# Fitting a nanobody to a DUF4783 domain

An arginine stands out on the strands of this target, a DUF4783 domain-containing protein from Cytophagales. It offers a positive charge beside a hydrophobic patch, and the starting nanobody touches both. All the structures and changes in binding described here come from computation, not experiment.

Target: MKKMIAPLYTFILTIIMVTAYPAIAQNKIIDEIIPIFKTGSSKDLVKYFNTTVELNMNGLQGDFSKNQAEVVVRDFFKKNPPTDFQIVHQGESGSNIKYYIAYYVSNEHNFRVLIKTKGPKDKPIIYGLEFKKD

Starting nanobody: QVQLVESGGGLVRPGGSLRLSCAASGSSSNFFLMGWYRQAPGKQRELVARITYNGSTKYADSVKGRFTISRDNAKNAVYLQMNSLKPEDTAVYYCNADAVGHFFIEYWGQGTQVTVSS

Here is the predicted structure of the unmutated complex.
């Protein structure tokens, strides 16, 4: 007589934990903007500018059209070529309004940078930019 | 109206230690950056150490390994632990704090004297 013992099925439910990376790592402005500042490309940066941008480029302050802002930033990058750029802080001041604080390293001077953005994360718009000598 | 008030300066022998403190009064502003600068007689003011709201630090090369910056975000306070002090550390030490308004808003303390001498 053959005794048949039914095998005990142990169902191990493998829970795949989808770990969400920090929102900072997935922020398009950080991933796309950091290389632009590291290369000093005003032509690439202007693609993120609002129609009017508030600038304060080491004391040169005003409201500029997108195209005028590109010229001002181009002259700044020419005078102060970047060797490094690092985001060190970010904050929010309302729905879809974010600001970023960075250090911009140049051969002769270092600058603190304030980048003010609006709009959704996949289409950020720079509406304010300040460079202040350290 | 924000004011930064330093304390903890004084006279100490070479190899000694001091702890500087700075607290902000008059506002509940969040300071994204706080730090310490120093100025010796006849020299330009220079960065000693700074710390972001999230705890990222930067030190001048001349103080790395000897000085430690820290902050208490609840008190809007920043501290500088100064160990293995040298005569070249003699200076007025200034507290600095930055906030974000329309643009950067920068605050300075009045300074505290640190003297390292035999």

Numbering runs sequentially along each chain and follows no antibody scheme. That arginine, target Arg112, forms salt bridges with Asp98 and Glu106 in the binder's third binding loop, CDR3. Nearby, binder Phe104 rests against target Ile101, Arg112, Val113, Leu114, Glu130 and Lys132. Each variant is built on the best design so far, the reference, and compared with it. Substitutions are always in the binder.

## Glutamate in place of Asn54, isoleucine in place of Ser56

What happens when two peripheral CDR2 residues grow larger?

Result: The variant ranks better and becomes the reference. Asn54 only grazes target His89, whereas glutamate packs against it and forms a hydrogen bond. Ser56 has no stable partner, while isoleucine reaches target Val88, a natural hydrophobic match. Elsewhere, binder Tyr53 leaves His89, and binder Gly101 gains a backbone hydrogen bond to target Lys116. Either substitution, or both, could be responsible.

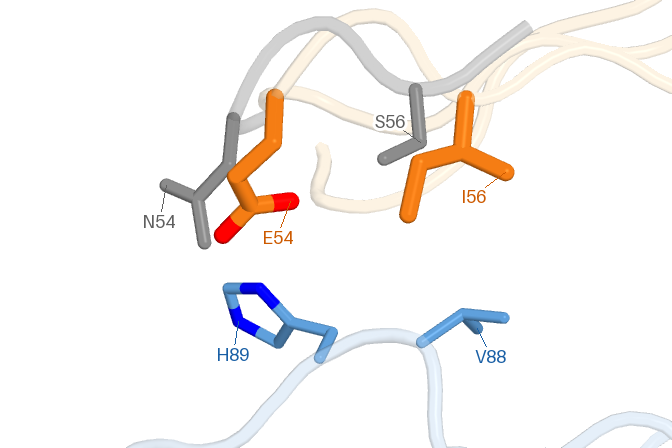
Glutamate and isoleucine in place of Asn54 and Ser56 beside target Val88 and His89, with old side chains gray, new ones orange and target residues blue. Dashes in these pictures mark polar contacts in a single prediction; the description keeps to bonds found in a majority of the models.

## Tryptophan in place of Phe32, valine of Thr52, arginine of Phe103, tyrosine of Phe104

How does a change across all three loops fare?

Result: The combination is predicted to be harmful. Tryptophan touches more of the target, but valine loosens the contact with target Val88, and arginine gives up Phe103's broad packing. Tyrosine hydrogen-bonds to the backbone of target Val113 and Leu114 yet packs less widely than Phe104. Lost packing may outweigh the gains, though no single substitution can be blamed.

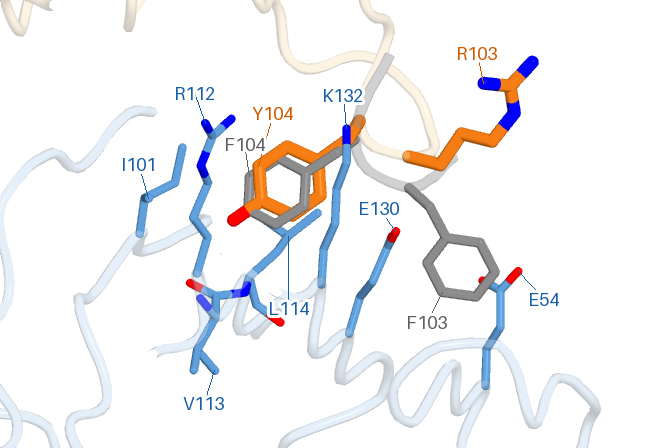
Tyrosine and arginine in place of Phe104 and Phe103, near target Val113, Leu114 and Glu130.

## Leucine in place of Phe103

Can a smaller hydrophobic residue stand in for this CDR3 ring?

Result: Leucine ranks worse. Phenylalanine spreads across target Glu54, Leu55, Asn56, Gln61 and Glu130, while leucine reaches only the two glutamates. In this pose, the ring's breadth seems useful.

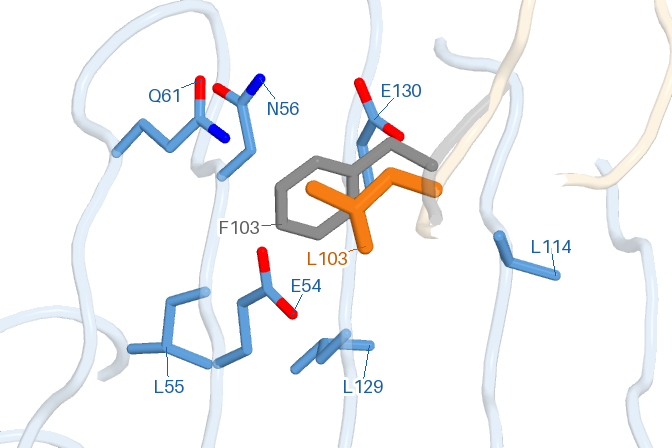
Leucine in place of Phe103, near target Glu54, Asn56, Gln61 and Glu130.

## Serine in place of Phe104

What does a small polar residue do at the neighboring position?

Result: Serine is computed to be strongly unfavorable. The nanobody can no longer be placed reliably, so there are no new contacts to read. Serine probably leaves bare the hydrophobic surface that the ring covers around target Ile101 and Leu114.

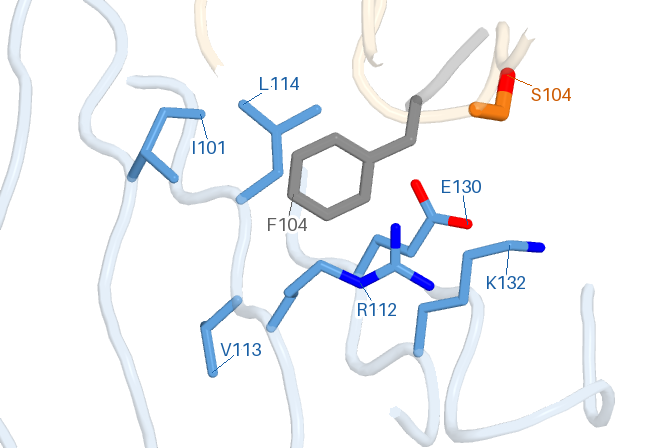
Serine in place of Phe104, overlaid on the earlier pose near target Ile101, Arg112 and Leu114.

## Alanine in place of Phe32 and Phe104, leucine of Arg50, tyrosine of Phe103

What follows from trimming two rings, removing a charge and adding a hydroxyl?

Result: This variant ranks far worse, and its position on the target is uncertain. It removes binder Arg50, which bonds to target Tyr103 and Asp134, along with two rings that touch target Ile101. Given the serine variant, losing Phe104 could be explanation enough.

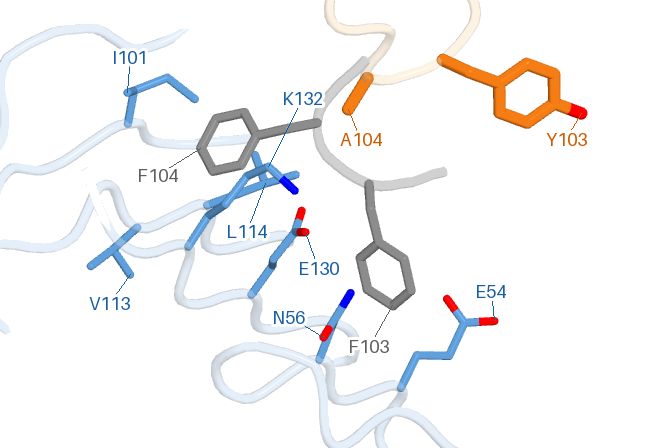
Alanine and tyrosine in place of Phe104 and Phe103, overlaid on the earlier pose near target Glu54, Leu114 and Glu130.

## Glutamine in place of Glu54

Does this CDR2 position care about charge?

Result: The substitution is predicted to be harmful. Glutamine keeps the hydrogen bond to target His89 but loses the packing. The two side chains are similar in size, so a carboxylate may simply suit histidine better, especially if the ring is partly protonated.

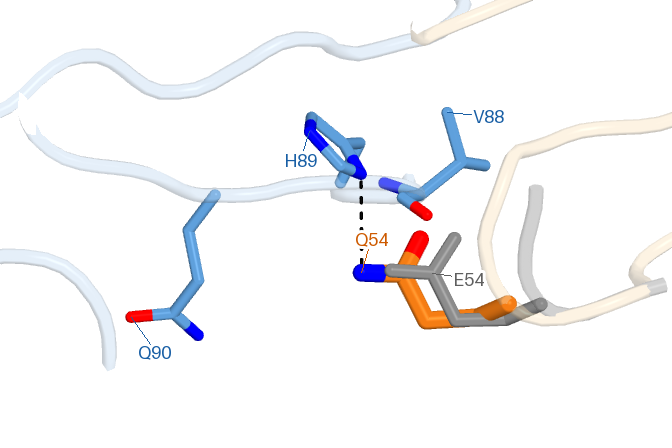
Glutamine in place of binder Glu54, beside target Val88, His89 and Gln90.

## Leucine in place of Phe103 and Phe104

Can CDR3 trade both rings for branched side chains?

Result: The pair ranks worse. Binder Leu103 touches only target Glu130. Leu104 keeps the backbone hydrogen bond to that glutamate but loses target Ile101, Arg112 and Val113. Hydrophobic character apparently does not make up for the shorter reach.

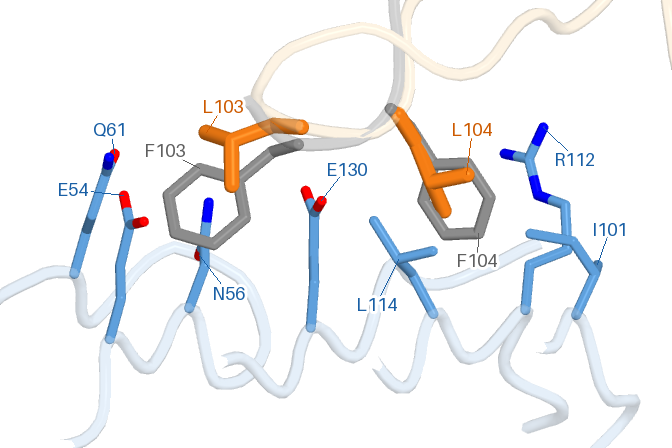
Leucines in place of Phe103 and Phe104, near target Ile101, Arg112, Leu114 and Glu130.

## Lysine in place of Phe32 and Phe103, leucine of Asp98, arginine of His102

How does the site respond to a more positively charged binder?

Result: The set is computed to be favorable and becomes the reference. The contacts do not explain why. Lys32 keeps target His89 but loses Ile101, Leu98 gives up the salt bridge to target Arg112, Arg102 merely brushes target Ser93, and Lys103 finds no lasting partner.

The whole pose shifts, however. Binder Phe104 now lies against target Ser93, Tyr99, Leu114 and Lys116, binder Leu33 meets target Ile101, and framework Gln44 hydrogen-bonds to target Lys133. All four substitutions carry forward, although that does not mean each one helps.

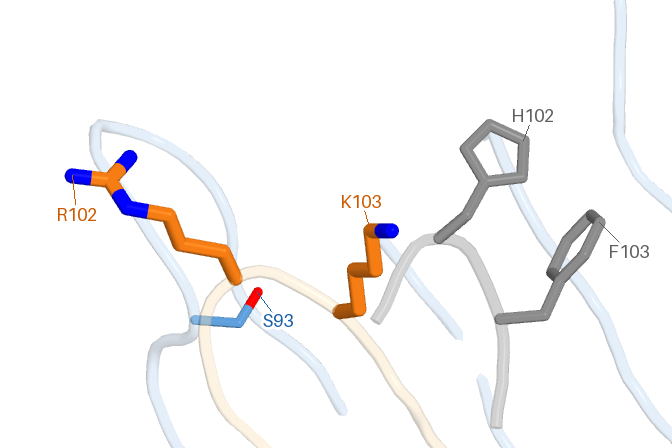
Lysine and arginine in place of Phe103 and His102 near target Ser93, with the old binder overlaid on the new pose.

## Glutamate in place of Ile56

Is an acidic residue at home on this part of CDR2?

Result: Glutamate ranks worse. Both side chains lie against target Val88, so the contacts show no clear cause. Holding a charge beside a nonpolar valine may cost it some favorable contact with water.

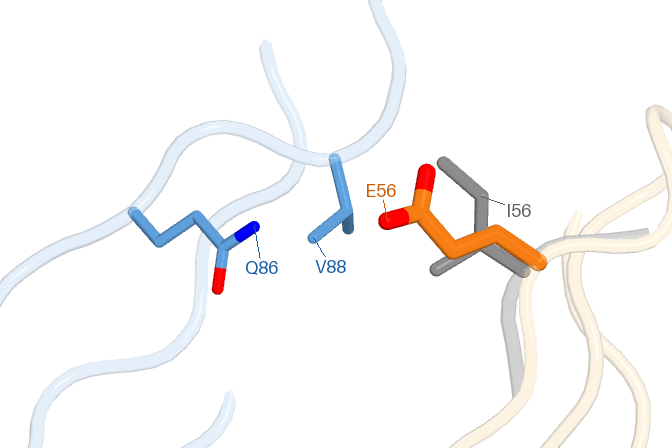
Glutamate in place of Ile56, beside target Gln86 and Val88.

## Serine in place of Lys32, leucine in place of Glu54

What if CDR1 and CDR2 each give up a charge?

Result: Together these are predicted to be very harmful, and no dependable pose emerges. Both original residues touch target His89. Serine is much shorter than lysine and leucine's side chain cannot hydrogen-bond, so the histidine plausibly loses both partners.

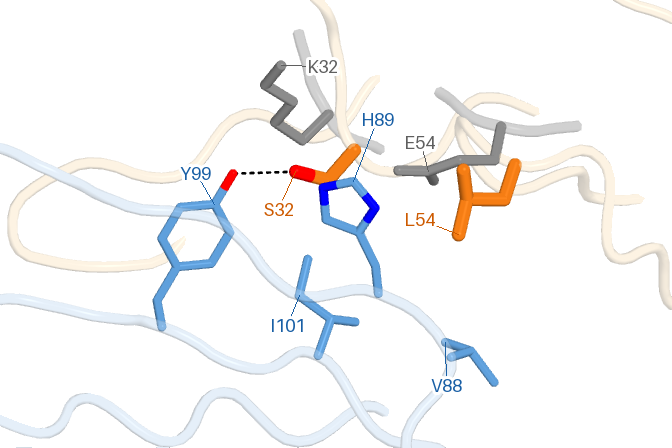
Serine and leucine in place of binder Lys32 and Glu54, near target Val88, His89 and Ile101.

## Glutamine in place of Lys32

Will a long, neutral side chain serve in CDR1?

Result: The change is computed to be unfavorable. Glutamine still touches target His89, but binder Gln44 loses target Lys133 and binder Phe104 loses target Ser93. The cost may lie in how the whole nanobody sits.

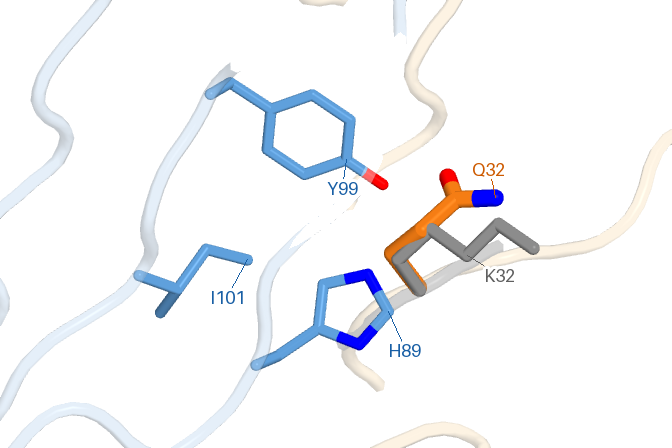
Glutamine in place of Lys32, near target His89, Tyr99 and Ile101.

## Arginine in place of Leu98, methionine in place of Phe104

How do two long, flexible side chains fare in CDR3?

Result: The variant ranks far worse and has no trustworthy placement. Leu98 only skims target Ile101, and arginine here could be repelled by target Arg112. Methionine also removes the flat ring from target Tyr99 and Leu114. The two effects cannot be separated.

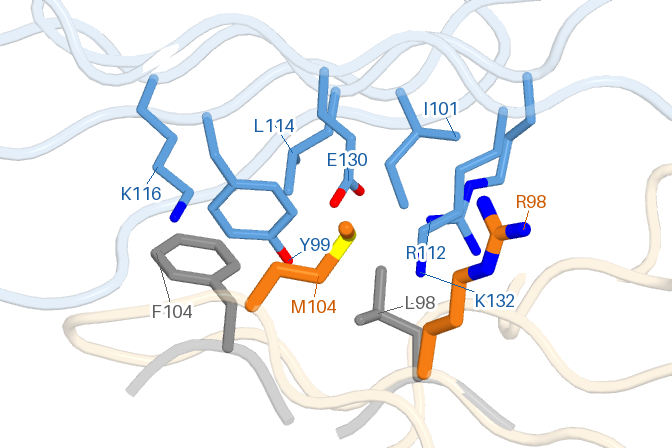
Arginine and methionine in place of Leu98 and Phe104, overlaid on the earlier pose near target Tyr99, Arg112 and Leu114.

## Aspartate in place of Leu98

What does the original CDR3 residue do among its new neighbors?

Result: Aspartate is predicted to be helpful, and this variant becomes the reference. A faint touch on target Ile101 gives way to the restored salt bridge with target Arg112, a likely source of the gain. The pose shifts again: binder Phe104 returns to its original patch, binder Lys32 reaches Ile101, and binder Lys58 pairs with target Asp134, while the Gln44 hydrogen bond is lost. The earlier set of four probably advanced in spite of its leucine.

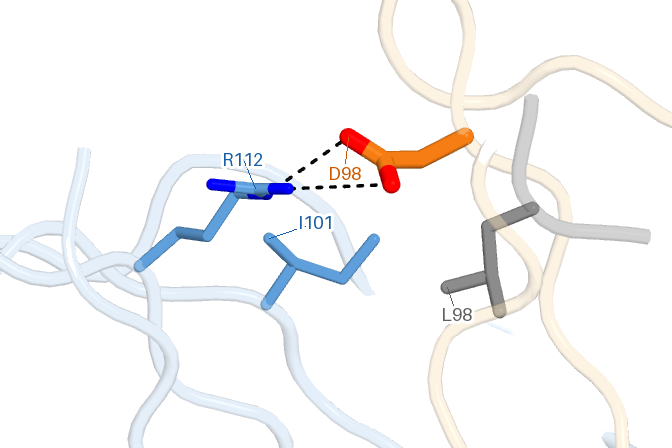
Aspartate in place of Leu98, beside target Ile101 and Arg112.

## Leucine in place of Ile56, tryptophan in place of Glu106

What comes of pairing a subtle CDR2 change with a bulky one in CDR3?

Result: The pair is computed to be highly unfavorable, leaving the pose unresolved. Tryptophan cannot reproduce Glu106's salt bridges to target Arg112 and Lys132. That looks more serious than reshaping the contact with target Val88, but neither change is tested alone.

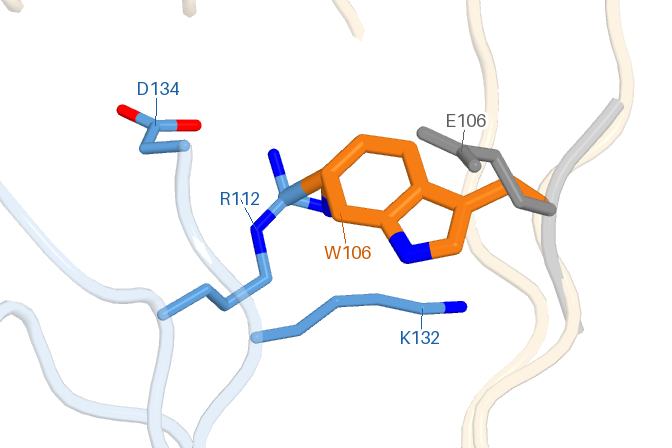
Tryptophan in place of Glu106, near target Arg112, Lys132 and Asp134.

## Glycine in place of Arg50, tyrosine in place of Phe104

What if CDR2 sheds a side chain while CDR3 gains a hydroxyl?

Result: This combination ranks far worse, with no convincing fit to the target. Glycine removes a positive charge close to target Arg112, but also the salt bridge to target Asp134 and the packing against target Tyr103. Tyrosine's hydroxyl may additionally disturb the fit around target Leu114.

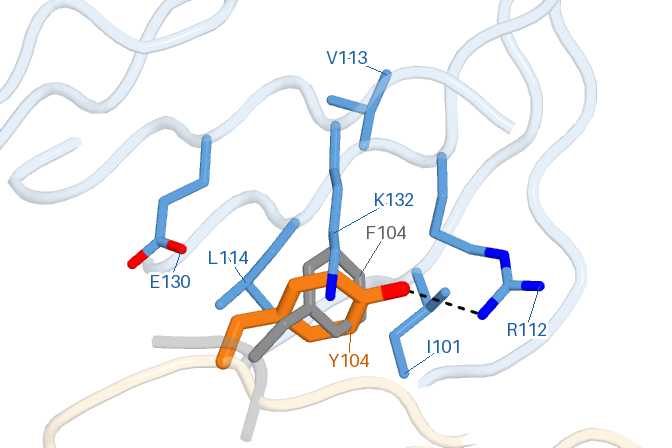
Tyrosine in place of Phe104, near target Ile101, Val113 and Leu114.

## Tyrosine in place of Thr52, valine of Ile56, leucine of Val100 and Phe104

Can the packing residues of CDR2 and CDR3 be resized together?

Result: The substitutions are predicted to be very harmful, and the binder's orientation is unclear. In the reference, Thr52 and Ile56 both meet target Val88, and Val100 sits against target Tyr99 and Leu114. The larger replacements may crowd the interface while the smaller ones, particularly at position 104, leave gaps.

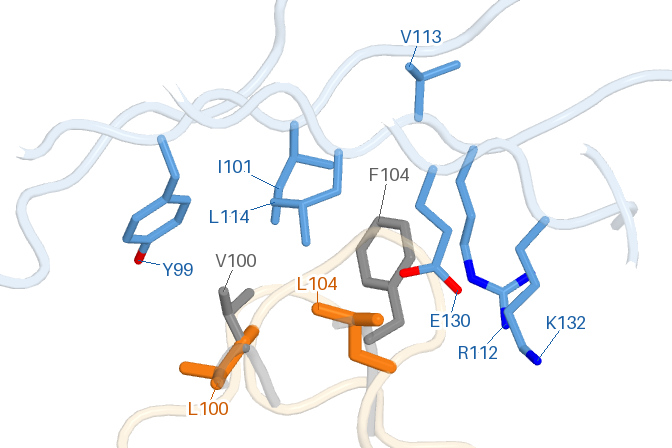
Leucines in place of Val100 and Phe104, overlaid on the earlier pose near target Tyr99, Ile101 and Leu114.

## The final design and what the target wants

The best design is the variant that restores Asp98, and it ranks far better than the start, with a confidently predicted interface. It carries lysine in place of Phe32 and Phe103, glutamate in place of Asn54, isoleucine in place of Ser56 and arginine in place of His102.

Final nanobody: QVQLVESGGGLVRPGGSLRLSCAASGSSSNFKLMGWYRQAPGKQRELVARITYEGITKYADSVKGRFTISRDNAKNAVYLQMNSLKPEDTAVYYCNADAVGRKFIEYWGQGTQVTVSS

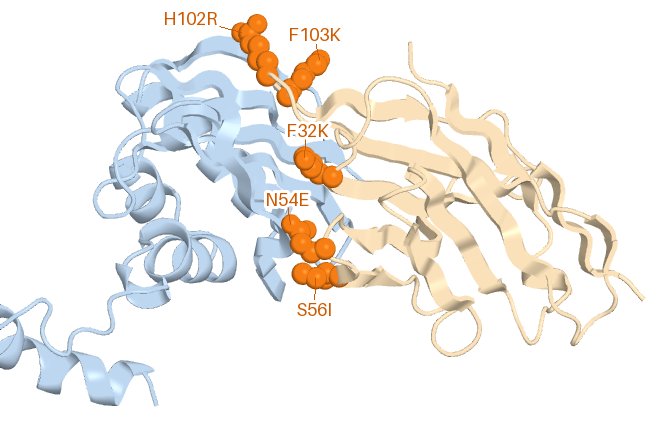
The final complex, with the target pale blue, the binder pale orange and side chains that differ from the start as orange spheres.

The predictions favor phenylalanine at binder position 104, covering target Ile101 and Leu114, with binder Val100 packed alongside. Every variant that replaces this ring ranks worse, although only serine is tested alone. Around it they favor complementary charges: binder Asp98 and Glu106 for target Arg112, with Glu106 also reaching Lys132; binder Arg50 and Lys58 for target Asp134; and binder Arg102 for target Glu54.

At target His89, the computed preference is for glutamate at binder position 54 and lysine at 32, each over glutamine. At target Val88, it is for hydrophobic isoleucine at binder position 56 over glutamate. Binder position 103 depends on context: phenylalanine outranks leucine, yet the best design carries lysine there. The changes to avoid, on these predictions, are shrinking Phe104 or making it polar, stripping target His89 of its partners, and removing the acidic residues that face target Arg112.